# Reading the interface between a minibinder and a flavin reductase-like protein

The surface to be covered combines strands, a helical stretch and neighbouring loops. It belongs to a flavin reductase-like domain-containing protein from a Gemmatimonadota bacterium.

Target sequence: MNDAAKQAVLGAFAHGVYALTVKRQGEEHGIAVTWVSQASLDPAMVVVAVDSTSPTIELIRDAHHFAVSVLHDGQRDLAEKLGRSGGGGSQALKGIRTKPAPISGAPLLADALGWVECRVVATLPSGSHTLVLGEVVEAGLGAGG

Starting binder, 63 residues: QLTLFFDYKQEGDILHIYRRRRRKETLVATVRADEDGPVFTYDGARYRLIRRKNGKANAEQIN

All structures and changes in binding here are computed, and none is confirmed by measurement. Each round makes replacements in the binder, working from the running best, which is initially the starting design.

## Round 1

Problem: Take proline in place of Lys56, in the sixth strand. The starting design has no reliable pose, so the lysine's partners are unknown. Is the variant worse at binding?

Solution: Yes, it is predicted to be worse, and we discard it. The pose remains uncertain, but proline may disturb the strand.

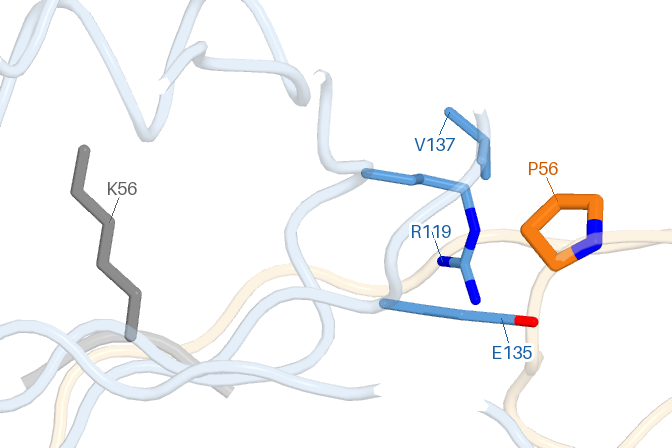
Proline in place of Lys56 near target Arg119, Glu135 and Val137, with the old binder laid onto the new pose (old side chain gray, new orange, target blue). Here and below, any dashes link polar atoms that lie close in one sampled model; the description keeps to bonds found in a majority of the models.

## Round 2

Problem: Try histidine in place of Arg22, a loop residue with no trustworthy contacts. Is binding better, or not?

Solution: Not better; the prediction is about unchanged, so arginine stays. Neither pose is dependable enough to explain why.

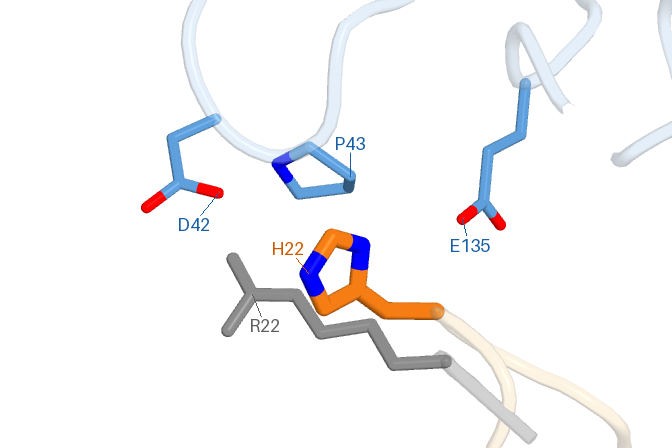
Histidine in place of Arg22, with target Asp42, Pro43 and Glu135.

## Round 3

Problem: Assess whether methionine in place of Leu4, in the first strand and without known partners, damages binding.

Solution: It doesn't; modelled binding is stable, and leucine stays. The pose is still unresolved, though both side chains are hydrophobic and similar in size.

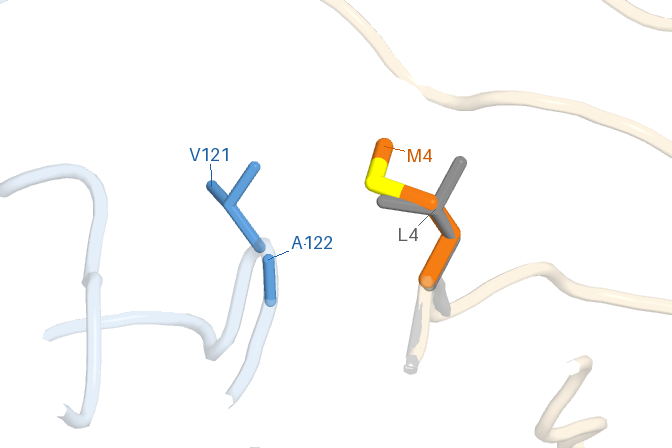
Methionine in place of Leu4, with target Val121 and Ala122.

## Round 4

Problem: Report the expected outcome of aspartate in place of Lys53, a fifth-strand residue whose contacts are uncertain.

Solution: Likely improved, and this becomes the running best. A credible pose emerges, with Asp53 grazing target Gln25. So light a contact explains little, but negative charge may suit the nearby target Arg24.

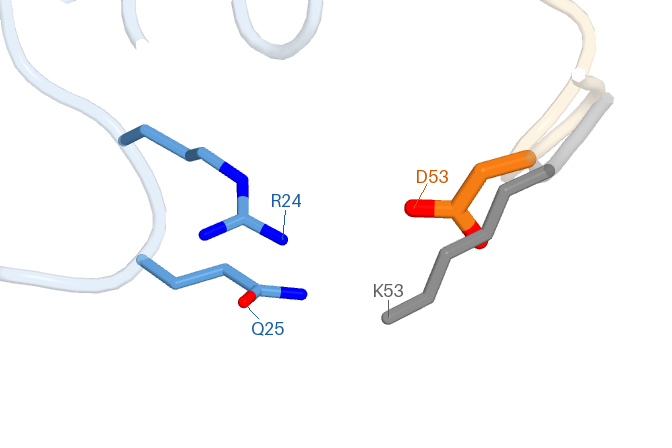
Aspartate in place of Lys53, with target Arg24 and Gln25.

## Round 5

Problem: Binder Gln1 brushes target Thr123, Leu124 and Pro125. Would methionine in its place outcompete the running best?

Solution: Plausibly not; the models look evenly matched, so glutamine stays. Methionine is just as peripheral. Elsewhere, binder Arg52 takes over Arg51's salt bridges to target Glu58 and Asp62, and binder Ala57's backbone hydrogen-bonds to target His64.

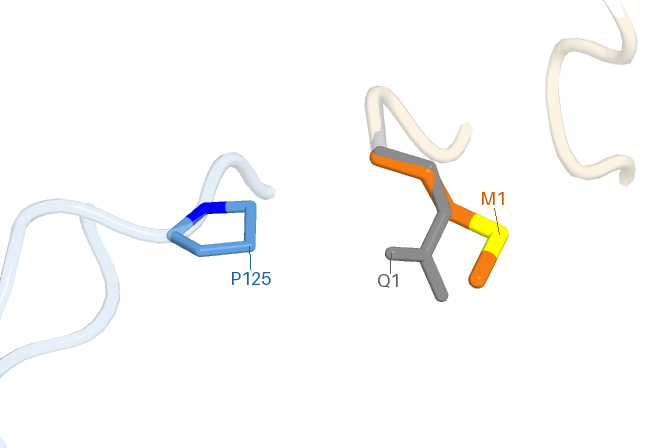
Methionine in place of Gln1, with target Pro125.

## Round 6

Problem: Binder Arg51, in the fifth strand, forms salt bridges with target Glu58 and Asp62. Claim: phenylalanine in its place makes a better binder. Agree or disagree?

Solution: Disagree; predicted binding is far worse, and arginine stays. The pose becomes unreliable, probably because a neutral ring cannot pair with the helix's acids.

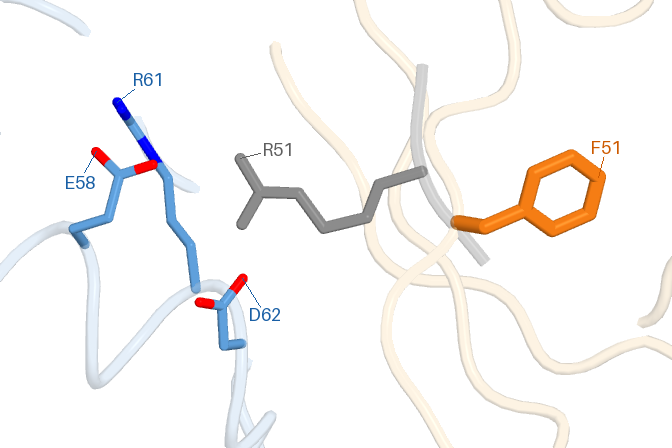
Phenylalanine in place of Arg51, laid onto the earlier pose, with target Glu58, Arg61 and Asp62.

## Round 7

Problem: Binder Leu2, in the opening loop, rests against target Leu124. Is the variant with proline in its place worse at binding?

Solution: Yes, it is computed to be worse, so leucine stays. No dependable pose remains. Proline may lack the reach for this hydrophobic contact.

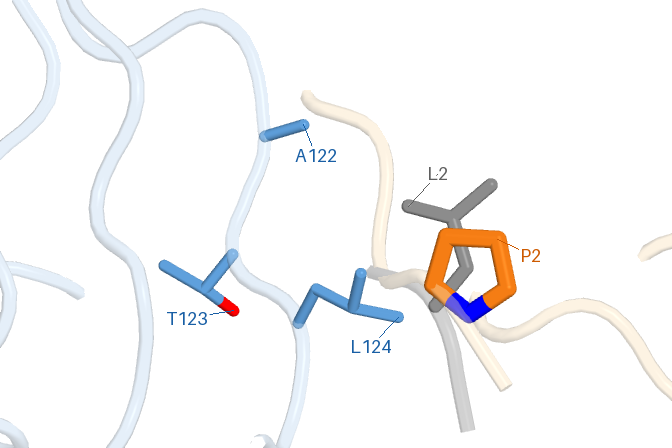
Proline in place of Leu2, with target Ala122, Thr123 and Leu124.

## Round 8

Problem: Binder Thr3, in the first strand, hydrogen-bonds to target Thr123, backbone to backbone. With proline in its place, is binding better, or not?

Solution: Not. It is predicted to be far worse, with no convincing pose, and threonine stays. Proline has no amide hydrogen and fits strands poorly, which probably spoils the pairing.

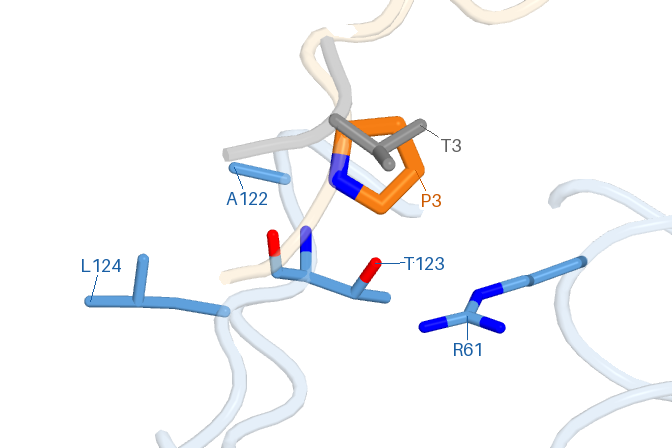
Proline in place of Thr3, laid onto the earlier pose, with target Arg61, Ala122, Thr123 and Leu124.

## Round 9

Problem: Binder Arg22 forms a salt bridge with target Asp42 and lies against Pro43, while binder Lys56 leans on target His64. Assess whether tyrosine in place of Arg22, with serine in place of Lys56, damages binding.

Solution: It does; modelled binding suffers badly, and we drop both. The pose is now uncertain. Losing the salt bridge or shortening residue 56 could be responsible, but we cannot separate them.

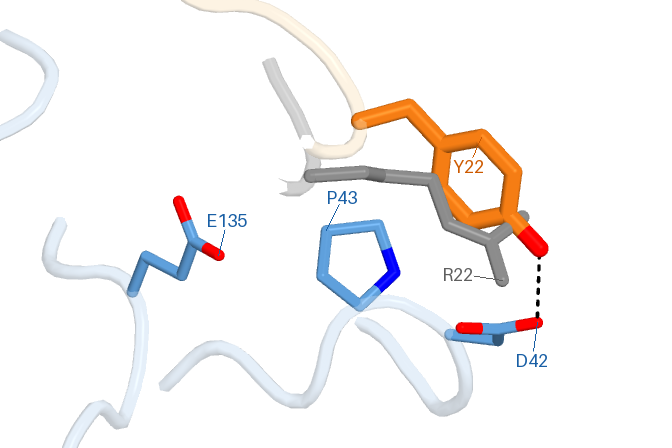
Tyrosine in place of Arg22, with target Asp42, Pro43 and Glu135.

## Round 10

Problem: Binder Ala57, in the sixth strand, just reaches target His64. Report the expected outcome of histidine in its place.

Solution: Likely much impaired, so alanine stays. There is no reliable pose. The ring may be too bulky, though the contacts do not establish that.

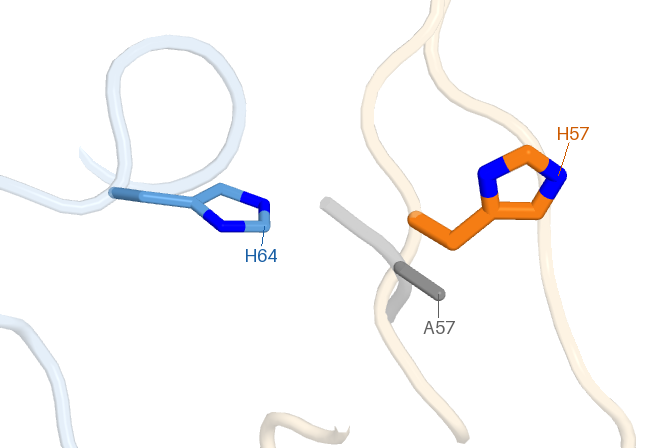
Histidine in place of Ala57, with target His64.

## Round 11

Problem: Binder Arg20, in the second strand, lies against target Arg119, with their positive charges close. Would valine in its place outcompete the running best?

Solution: Yes, and by a wide predicted margin, making this the new running best. Valine still packs against Arg119. It presumably relieves repulsion, and its branched shape suits a strand.

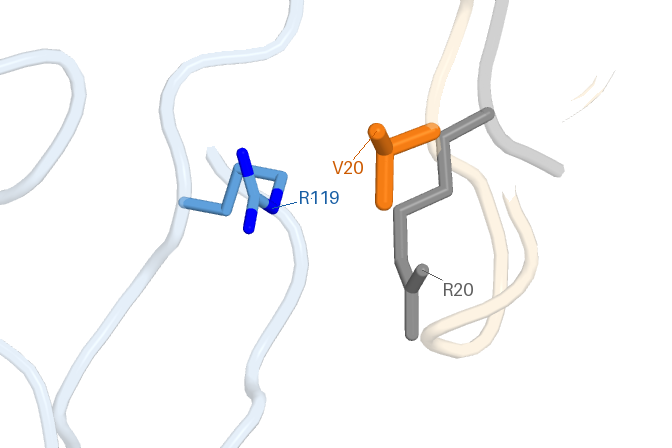
Valine in place of Arg20, with target Arg119.

## Round 12

Problem: Binder Lys56 now rests on target Ala63 and His64. Claim: tyrosine in its place makes a better binder. Agree or disagree?

Solution: Disagree; the prediction is about equal, and lysine stays. Tyrosine meets target His64 and His65, suggesting that packing matters more than charge here. Binder Phe5 and Arg21 gain contact with target Val121, while binder Leu4 leaves target Ala122.

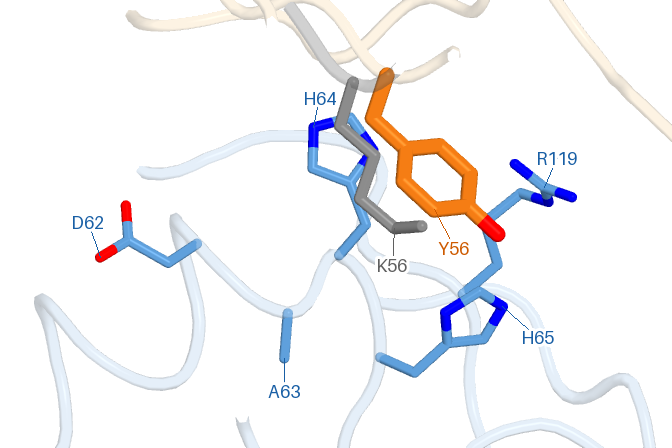
Tyrosine in place of Lys56, with target Asp62, Ala63, His64, His65 and Arg119.

## Round 13

Problem: Binder Arg19, in the second strand, hydrogen-bonds to target Val121's backbone. Binder Arg22 engages target Asp42 and Pro43, and its backbone bonds to target Glu135. Is lysine in place of Arg19, with alanine in place of Arg22, worse for binding?

Solution: Yes, the pair is predicted to be worse and is discarded. Lysine only skims Val121, and alanine retains just the backbone bond. Either loss could explain the decline.

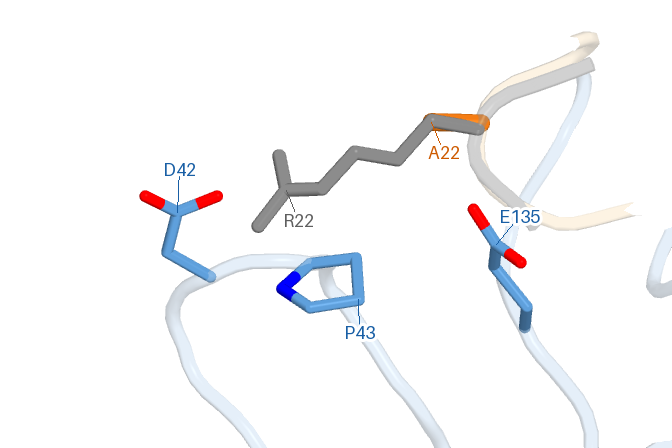
Alanine in place of Arg22, with target Asp42, Pro43 and Glu135.

## Round 14

Problem: Return to binder Leu2, packed against target Leu124. With glutamine in its place, is binding better, or not?

Solution: Not. Computed binding is far worse, so leucine stays. Glutamine merely brushes target Ala122, Thr123 and Leu124, and binder Arg51 loses its bridge to target Glu58. Alongside the proline result, this suggests a need for a sizeable hydrophobic side chain.

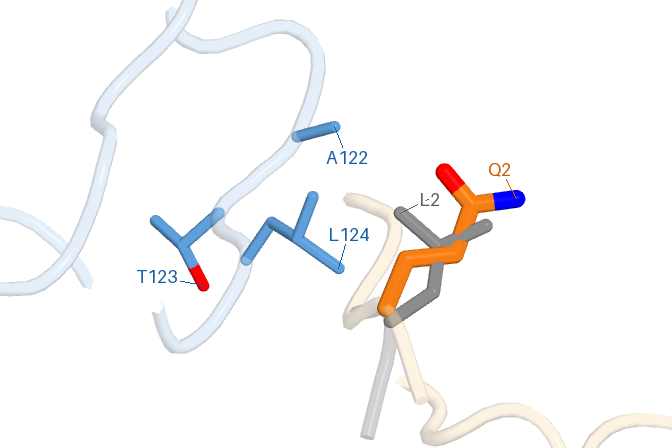
Glutamine in place of Leu2, with target Ala122, Thr123 and Leu124.

## Round 15

Problem: Binder Val20 sits against target Arg119. Assess whether aspartate in its place damages binding.

Solution: It does; predicted binding suffers severely, and valine stays. Aspartate forms a salt bridge with Arg119, yet binder Arg22 loses its bond to target Glu135, and binder Arg23 loses target Val137 and Glu138. Valine beats both charges, perhaps because it supports the strand and is easier to remove from water.

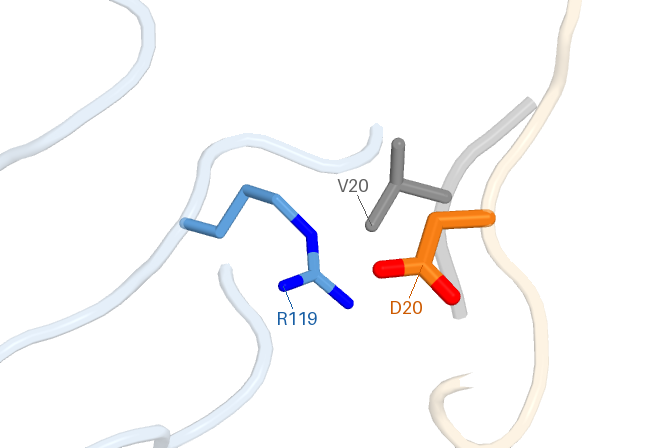
Aspartate in place of Val20, with target Arg119.

## Round 16

Problem: Binder Arg51 still bridges target Glu58 and Asp62. Report the expected outcome of tyrosine in its place.

Solution: Likely much impaired, so arginine stays. As with phenylalanine, the pose becomes doubtful. A hydroxyl apparently cannot substitute for positive charge.

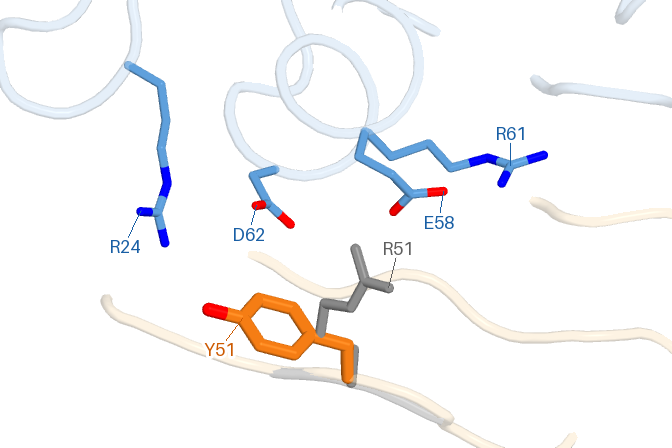
Tyrosine in place of Arg51, laid onto the earlier pose, with target Arg24, Glu58, Arg61 and Asp62.

## Round 17

Problem: Binder Thr3 pairs with target Thr123's backbone. Binder Arg23, in a loop, bonds to target Val137's backbone and bridges Glu138. Would glutamate in place of Thr3, with glutamine in place of Arg23, outcompete the running best?

Solution: Yes, the prediction says it would, and we keep both. Glu3 preserves the backbone pairing and adds a salt bridge with target Arg61, while Gln23 only grazes target Glu135 and Val137. Binder Arg21 gains packing on target Val121, and binder Lys56 nears the like-charged target Arg24. The new bridge may help, but neither replacement is tested alone.

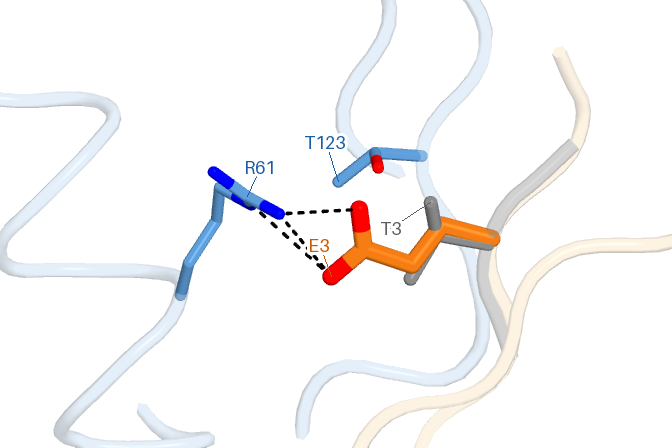
Glutamate in place of Thr3, with target Arg61 and Thr123.

## What the target wants

The overall best carries Glu3, Val20, Gln23 and Asp53. It has a confidently modelled interface and is predicted to bind far better than the start.

Final binder: QLELFFDYKQEGDILHIYRVRRQKETLVATVRADEDGPVFTYDGARYRLIRRDNGKANAEQIN

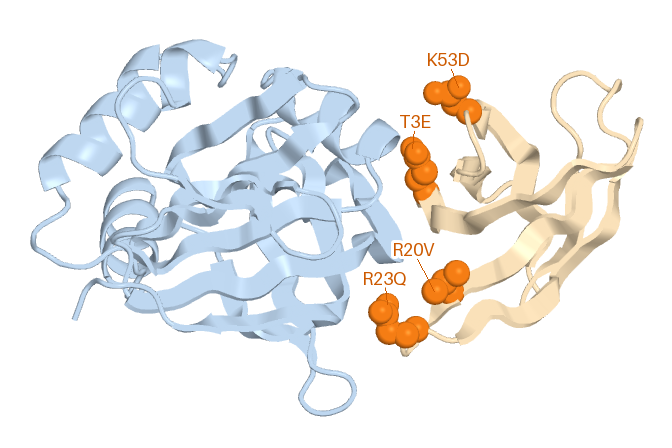
The final complex, with the target pale blue, the binder pale orange and side chains that differ from the start as orange spheres.

Along the target's strands, the predictions favor hydrophobic packing and backbone pairing: binder Leu2 against target Leu124, a backbone at position 3 free to bond with target Thr123, and uncharged Val20 against target Arg119.

Around the helix, they favor complementary charge, especially binder Arg51 facing target Glu58 and Asp62. Binder Asp53 ends up bridging target Arg24, and Glu3 may help through target Arg61. The arginines at binder positions 19 and 22 look worth keeping, though their separate contributions are unresolved. Binder Phe5 and Asn58 both reach target His64, and binder Arg21 bridges target Glu135, but these positions are untested.

The predictions discourage proline at binder positions 2, 3 and 56, glutamine at 2, aromatic rings at 51 and histidine at 57. They also discourage either charge at 20, even one that makes a salt bridge.